Interviewer: The target is a phage protein with this sequence: MRDYMEIEIKFNETFEAPMGSPRPRFSTKGRYAHTYMPTKYTEHKKYLQNQMPKLNLENALKIELEFYFTPPKSWSKKKKTQAIGQLKVTKPDIDNLMKTVLDACNNYLWKDDNQIAEITSSKRYGIDPKIIIRIEEI

The starting design is a 92-residue minibinder: RRLRLRLRRAPADPARLRDGDRAARRLRFRRRTPGAESVVEAVYYRDPDDDTITVVFFRLRRGDDAAEVPGEPVSGQEMLAEMRRLLAERSQ

Computed backbone of the complex, before any changes:
């Protein structure tokens, strides 16, 4: 017997596809240096969070993340159709994609990503851009 | 034994369906056993300002059988607790 939760994150005209976590930016404003994230990233993170219920799970977790991107517009219709469901092996890097989702889920789906004992992930082409998040409590 | 759950569509609430800035969201809770899968799906709306959850309905599915149960405004944790309860009911 295996119970798990599944959440689908959808995209739109403004937030068109899954986004990888960028490098932090620096500011030396004032006496001390500090880091911050680009506005595009923080707005993307809020967009993901707006699609999540605030569950704040506290148990140990196994999760699965599936990332879907539409095929490049420059591809022929035949090539696009044949790509659906196949693995995408181009940018964004999957580790950066995972980091964005884990960051967004903190204090929403779960309390802290240190609860995650096992994670699997894939990056594929799909008809629509989306992220599927599956969560099993241990 | 017959499950008492019946297919029931949530009323077409014009205010809920016409909210163009806030789309209904879905959370699924699945139970997979050998040869069977039961699913409880919450169709809900999250208020972006205060994290309040309004569940439009829960959809319960086992094999070809499906049912919908009206929801109430809740927190995310209360929504999950109800989904766990509904899923456990189908195991009996």
């Amino acid at each position: 017997m295996r119970d798990y939760m599944e959440i689908e994150i959808k995209f739109n005209e403004t937030f068109e596809a899954p986004m990888g976590s960028p490098r932090p930016r620096f500011s030396t404003k004032g006496r001390y240096a500090h880091t911050y994230m680009p506005t595009k990233y923080t707005e993307h993170k809020k967009y993901l969070q707006n699609q999540m219920p605030k569950l704040n799970l506290e148990n140990a977790l196994k999760i699965e993340l599936e990332f879907y991107f539409t095929p490049p517009k420059s591809w022929s219709k035949k090539k696009k159709t044949q790509a659906i469901g196949q693995l995408k092996v181009t940018k964004p890097d999957i580790d950066n994609l995972m980091k964005t989702v884990l960051d967004a889920c903190n204090n929403y789906l779960w309390k802290d990503d240190n609860q995650i004992a096992e994670i699997t992930s894939s990056k594929r082409y799909g008809i629509d851009p989306k992220i599927i998040i599956r969560i099993e409590e241990i | 034994r017959r499950l008492r759950l019946r297919l029931r569509r949530a009323p077409a609430d014009p205010a809920r369906l016409r909210d163009g800035d806030r789309a209904a969201r879905r959370l699924r809770f699945r139970r997979r056993t050998p040869g069977a899968e039961s699913v409880v799906e919450a169709v809900y709306y999250r208020d972006p300002d205060d994290d309040t959850i309004t569940v439009v309905f829960f959809r319960l599915r086992r094999g070809d059988d499906a049912a919908e149960v009206p929801g109430e405004p809740v927190s995310g944790q209360e929504m999950l607790a109800e989904m766990r309860r509904l899923l456990a009911e189908r195991s009996q």

Where do they meet?

Designer: The binder's first strand pairs with a target strand around Tyr4 and Glu6. Its second strand and its helix meet a neighbouring stretch of the target, from Asn50 to Leu55. All structures and outcomes here are computed predictions, with no experiment behind them. Each round edits the binder and compares it with the reference, the best design so far.

Interviewer: What does tyrosine in place of Glu37 do?

Designer: It ranks lower, so the start remains the reference. The glutamate, on the second strand, grazes target Tyr4, while the tyrosine finds no lasting partner. So small a contact change does not really explain the drop.

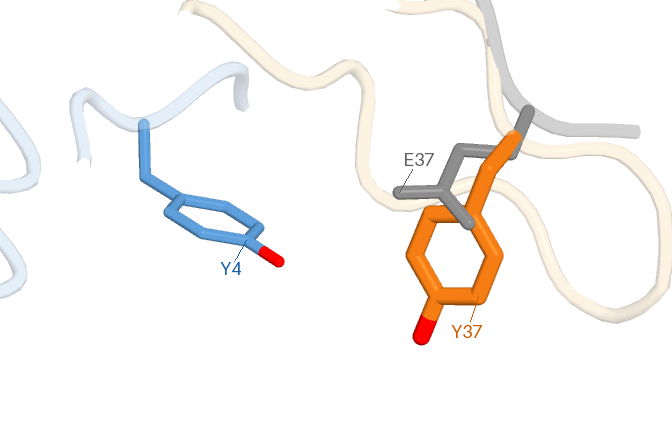
Tyrosine in place of Glu37 near target Tyr4, with the old side chain gray, the new one orange and target residues blue. Only one of the repeated predictions is pictured each time, with dashes for its possible hydrogen bonds; some don't hold up in repeat predictions, and the text doesn't count them.

Interviewer: And arginine in place of Tyr44?

Designer: Predicted binding is far weaker. This second-strand tyrosine rests against target Pro53, and with arginine the binder cannot be placed reliably. Aromatic faces pair well with proline rings, and a flexible, charged chain is probably a poor substitute.

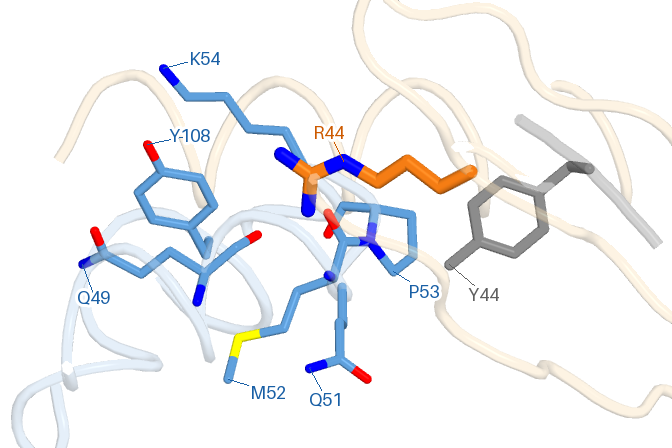
Arginine in place of Tyr44, overlaid on the earlier pose, with target Gln49, Gln51, Met52, Pro53, Lys54 and Tyr108.

Interviewer: What about tyrosine in place of Leu27, on the first strand?

Designer: The modelled interface deteriorates. Leucine lies against target Met5 and Ile7. Tyrosine keeps both and also reaches target Glu6, Pro53 and Leu55, but binder Tyr44 loses its contact with that proline. The larger ring may crowd out a more useful interaction.

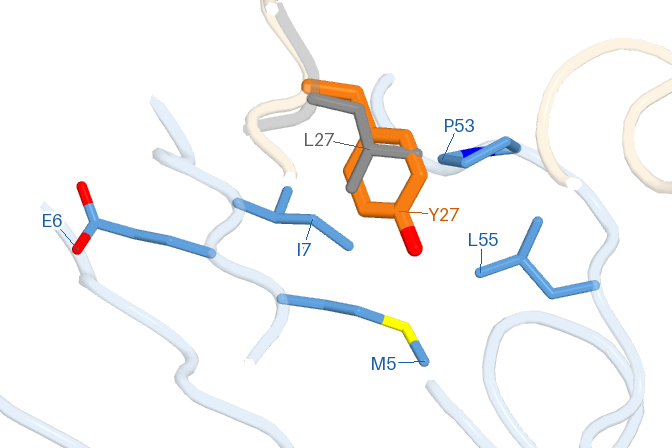
Tyrosine in place of Leu27, with target Met5, Glu6, Ile7, Pro53 and Leu55.

Interviewer: How does isoleucine in place of Tyr44 fare?

Designer: It ranks far lower. Where tyrosine covers target Pro53, isoleucine leaves the whole binding arrangement uncertain. Since arginine does the same, I infer that the position needs something of tyrosine's flat shape, and that hydrophobicity alone is insufficient.

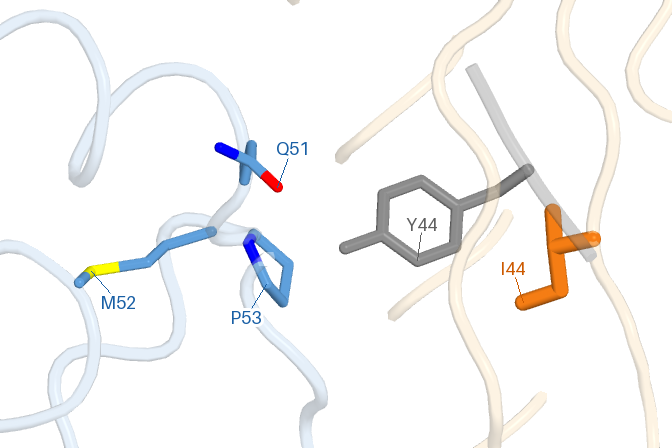
Isoleucine in place of Tyr44, overlaid on the earlier pose, with target Gln51, Met52 and Pro53.

Interviewer: Phenylalanine in place of Arg25?

Designer: The ranking hardly moves, and the reference stays. Both side chains lean on target Gln51 from the first strand, which suggests that this contact does not depend on charge.

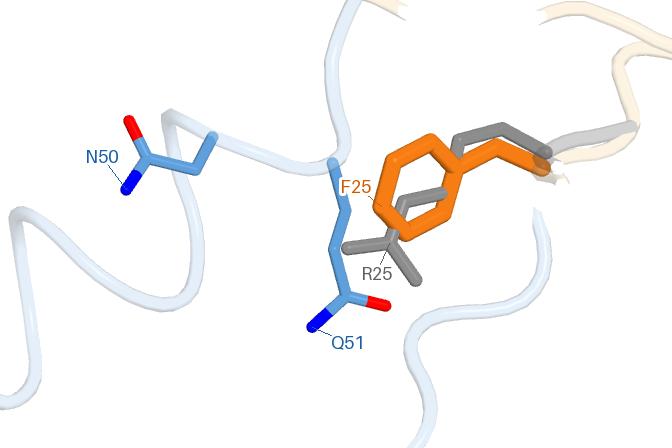
Phenylalanine in place of Arg25, with target Asn50 and Gln51.

Interviewer: What happens with leucine in place of Phe29?

Designer: It ranks higher and becomes the reference. The phenylalanine, on the first strand, presses against target Asp3, Tyr4 and Met5. Leucine only skims them, and binder Arg31 loses its contact with target Met1. A smaller side chain may let the paired strands settle more comfortably, though the contacts alone do not show why.

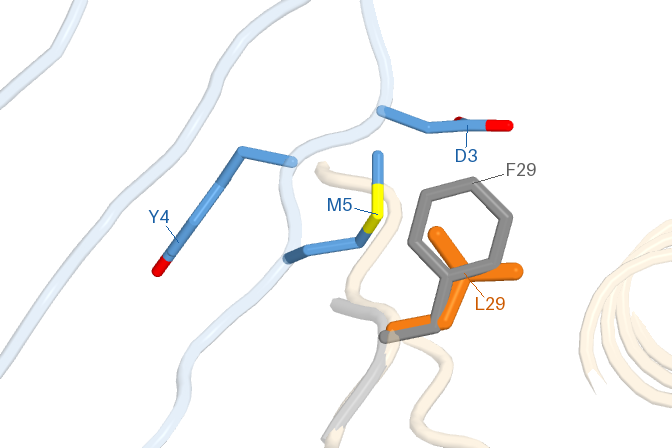
Leucine in place of Phe29, with target Asp3, Tyr4 and Met5.

Interviewer: And serine in place of Asp21?

Designer: Predicted binding is about the same, so aspartate stays. Neither residue makes a persistent contact with the target from this loop.

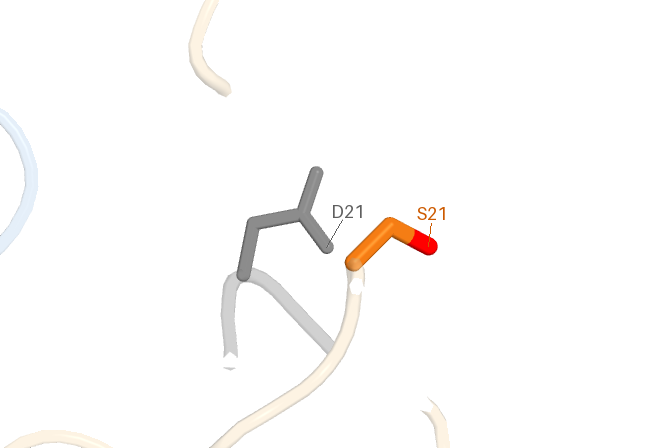
Serine in place of Asp21, with the old binder overlaid on the new pose and no target residue near enough to draw.

Interviewer: In the helix, what does arginine in place of Gln77 do?

Designer: It is level with the reference and is not kept. Glutamine sits against target Leu55 and hydrogen-bonds to its backbone. Arginine does both and adds a bond to the backbone of target Asn56, with no evident benefit.

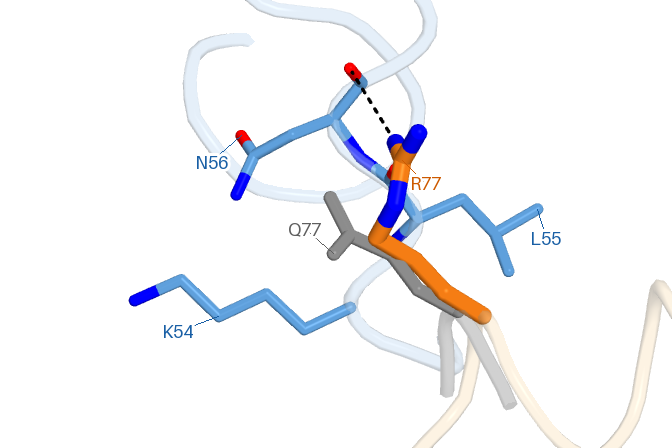
Arginine in place of Gln77, with target Lys54, Leu55 and Asn56.

Interviewer: And leucine in place of Gln77?

Designer: Again the ranking is essentially unchanged, and glutamine remains. Leucine keeps the contact with target Leu55 but gives up the hydrogen bond. All three residues lie against that leucine, so the bond looks dispensable.

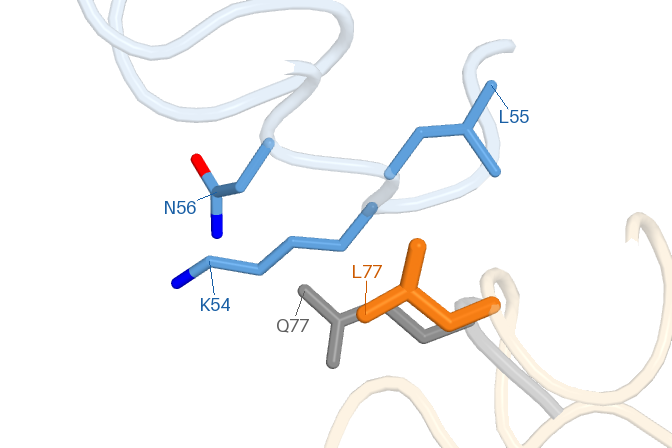
Leucine in place of Gln77, with target Lys54, Leu55 and Asn56.

Interviewer: What about aspartate in place of Thr33?

Designer: Predicted binding is stronger, and the edit joins Leu29 in the reference. The threonine, on the first strand, brushes target Met1, whereas aspartate has no stable partner. A negative charge might help balance this arginine-rich strand, but no direct contact accounts for the gain.

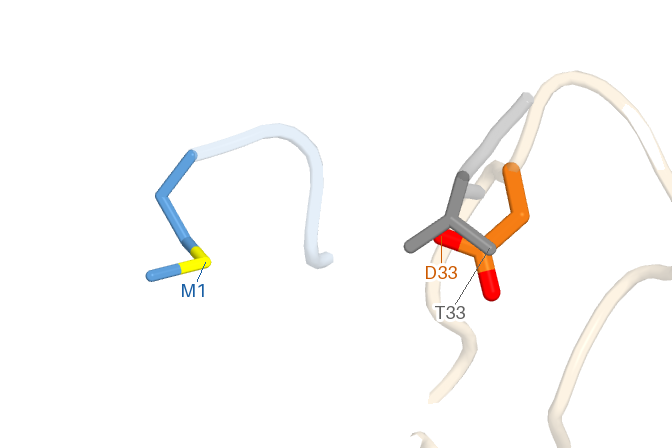
Aspartate in place of Thr33, with target Met1.

Interviewer: This round combines valine in place of Arg30, asparagine in place of Asp47 and alanine in place of Gly71. What results?

Designer: Together they rank about the same, and none is carried forward. On the first strand, valine retains arginine's backbone hydrogen bond and packing with target Tyr4 but loses the salt bridge to target Glu6. Binder Arg32 gains a hydrogen bond to that tyrosine. The other two edits are in loops that engage the target neither before nor after. Individual effects could be small or could cancel.

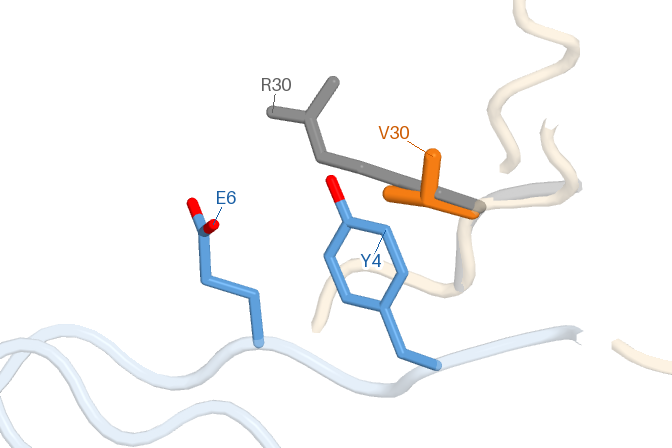
Valine in place of Arg30, with target Tyr4 and Glu6.

Interviewer: How about threonine in place of Arg30, serine in place of Gly76 and leucine in place of Arg90?

Designer: The modelled interface improves, and all three enter the reference. Threonine, a good strand former, keeps the backbone bond and packing with target Tyr4 while losing the salt bridge to target Glu6. In the helix, glycine only grazes target Pro53, Lys54 and Leu55; serine nestles against the first two and hydrogen-bonds to the lysine's backbone. Position 90, also helical, has no lasting contact either way.

Meanwhile, binder Leu27 parts from target Met5, and binder Arg46 from target Asn50. The serine is a plausible contributor, but no variant separates the three edits.

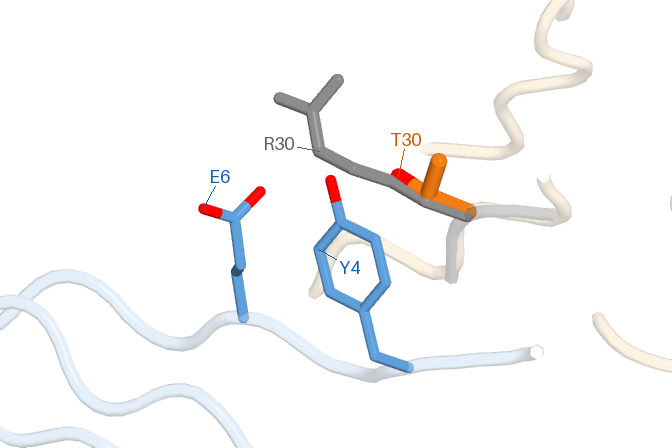
Threonine in place of Arg30, with target Tyr4 and Glu6.

Interviewer: Leucine in place of Arg28?

Designer: The two are comparable by the score, so arginine stays. The salt bridge to target Glu6 goes, while the strand's backbone bond to it survives. Binder Arg26 also no longer sits near the like charge of target Lys10, which might offset some loss.

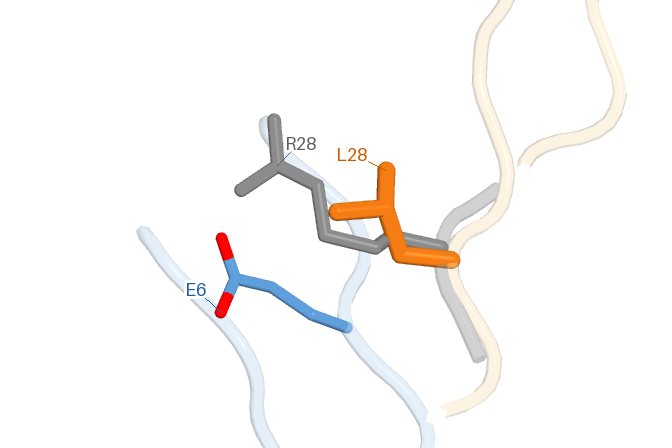
Leucine in place of Arg28, with target Glu6.

Interviewer: What does valine in place of Leu29 give?

Designer: Much the same predicted binding, and leucine is retained. Valine still lightly meets target Tyr4 and Met5, though no longer Asp3. This fits a preference for an aliphatic side chain smaller than phenylalanine.

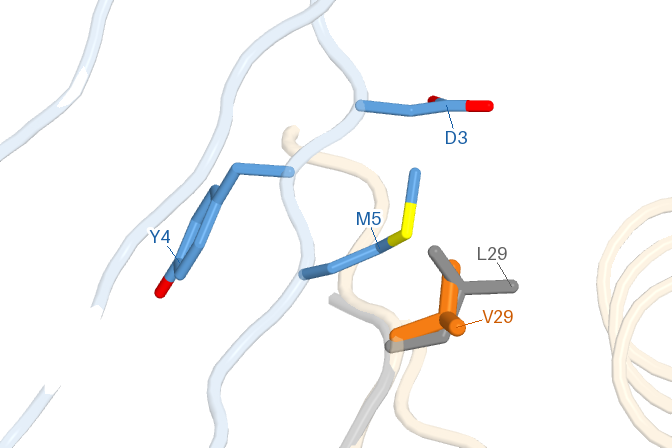
Valine in place of Leu29, with target Asp3, Tyr4 and Met5.

Interviewer: And arginine in place of Val39?

Designer: It ranks alongside the reference without replacing it. Valine has no regular contact from the second strand, and the longer arginine just reaches target Tyr4, apparently too lightly to matter.

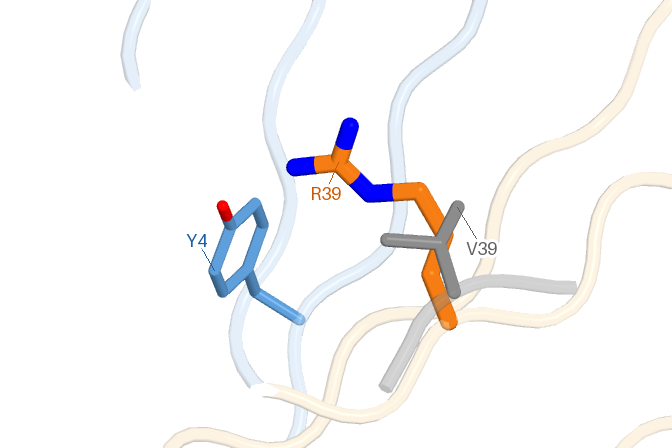
Arginine in place of Val39, with target Tyr4.

Interviewer: How does glutamate in place of Arg46 compare?

Designer: It is inferior by the score and is dropped. From the second strand, arginine hydrogen-bonds to the backbone of target Gln49 and Met52. Glutamate cannot donate such bonds to carbonyls, a likely reason for the decline, and merely skims target Met52 and Lys54. Binder Ser76 also loses its packing with target Pro53. New contacts from binder Arg25, Leu27 and Gln77 do not compensate.

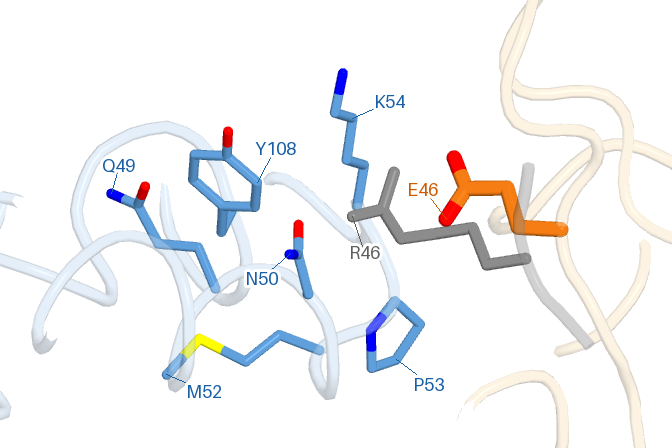
Glutamate in place of Arg46, with target Gln49, Asn50, Met52, Pro53, Lys54 and Tyr108.

Interviewer: Valine in place of Arg32?

Designer: The modelled interface holds steady, and the reference stands. Arginine's packing against target Tyr4 gives way to a backbone hydrogen bond between the first strand and target Arg2, perhaps an even trade.

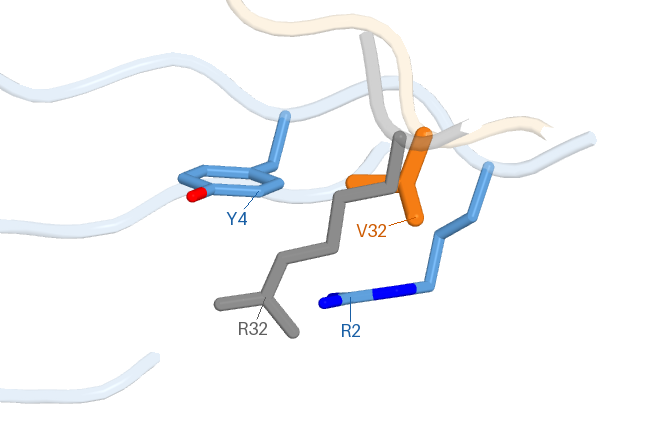
Valine in place of Arg32, with target Arg2 and Tyr4.

Interviewer: What about asparagine in place of Arg28?

Designer: Predicted binding changes little, and the edit is not adopted. Like leucine, asparagine preserves the backbone bond to target Glu6 without the salt bridge. Both results suggest that this charge pair adds little.

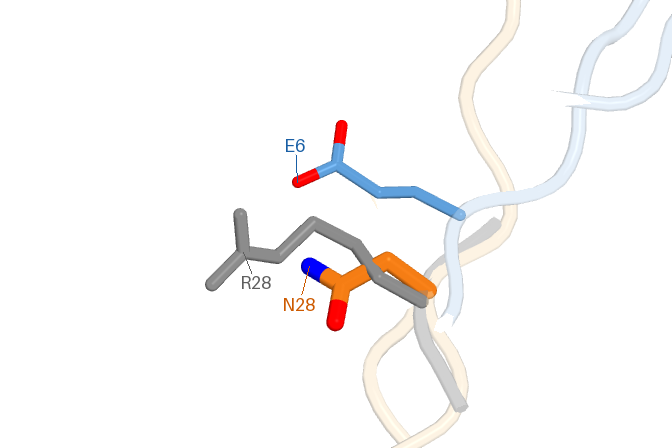
Asparagine in place of Arg28, with target Glu6.

Interviewer: And tyrosine in place of the binder's Asp51?

Designer: It ranks about equally, so aspartate stays. Both residues rest against target Lys54 from a loop. Tyrosine adds packing and a hydrogen bond with target Tyr108, and the contacts do not explain why that brings no advantage.

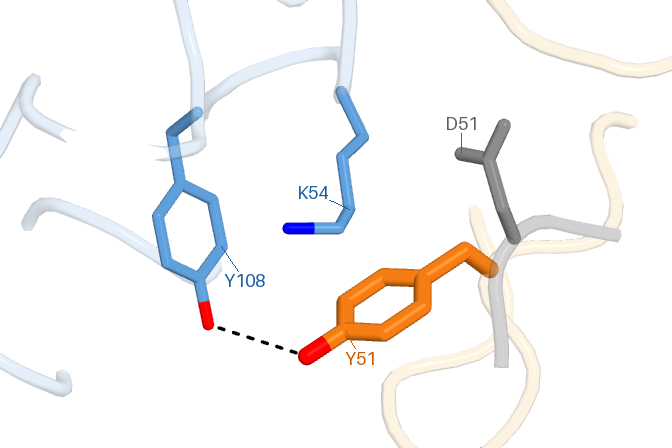
Tyrosine in place of Asp51, with target Lys54 and Tyr108.

Interviewer: Which design is best overall?

Designer: The one carrying Leu29, Thr30, Asp33, Ser76 and Leu90. It ranks far higher than the start, and its interface is predicted with confidence. Its sequence is: RRLRLRLRRAPADPARLRDGDRAARRLRLTRRDPGAESVVEAVYYRDPDDDTITVVFFRLRRGDDAAEVPGEPVSSQEMLAEMRRLLAELSQ

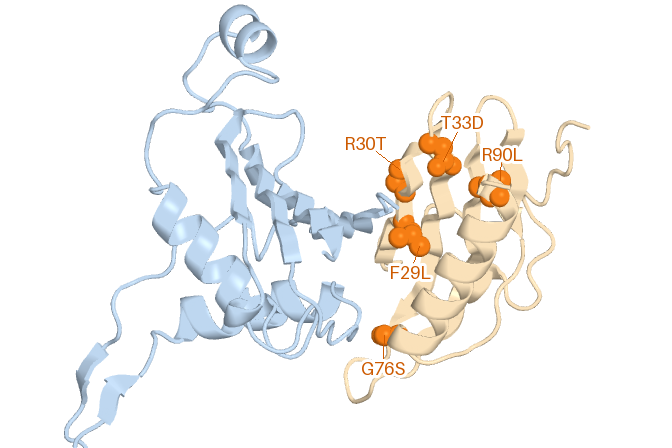
The whole final complex, with the target pale blue, the binder pale orange and side chains that differ from the start as orange spheres.

Interviewer: So what does this target want from a binder?

Designer: The predictions favor a strand that pairs with the backbone of target Glu6 and Tyr4 through binder positions 28 and 30, where salt bridges appear optional. Between them, they prefer leucine or valine to phenylalanine. Binder Leu27 lies against target Ile7, and aspartate is favored over threonine at binder position 33, for unclear reasons.

Around target Pro53, they favor tyrosine at binder position 44, although its proline contact is not evident in the final model, and arginine at 46 to donate hydrogen bonds to the target backbone. Binder Ser76 fits here too, but is supported only together with Thr30 and Leu90. Binder Leu80 covers target Met5 and Leu55, while binder Arg31 and Arg84 form salt bridges with target Asp3 and Glu137, though no edit probes those three.

The changes to avoid in the binder are arginine or isoleucine at 44, glutamate at 46, and tyrosine at 27 or 37. Extra contacts alone, as at binder positions 51 and 77, do not ensure stronger predicted binding.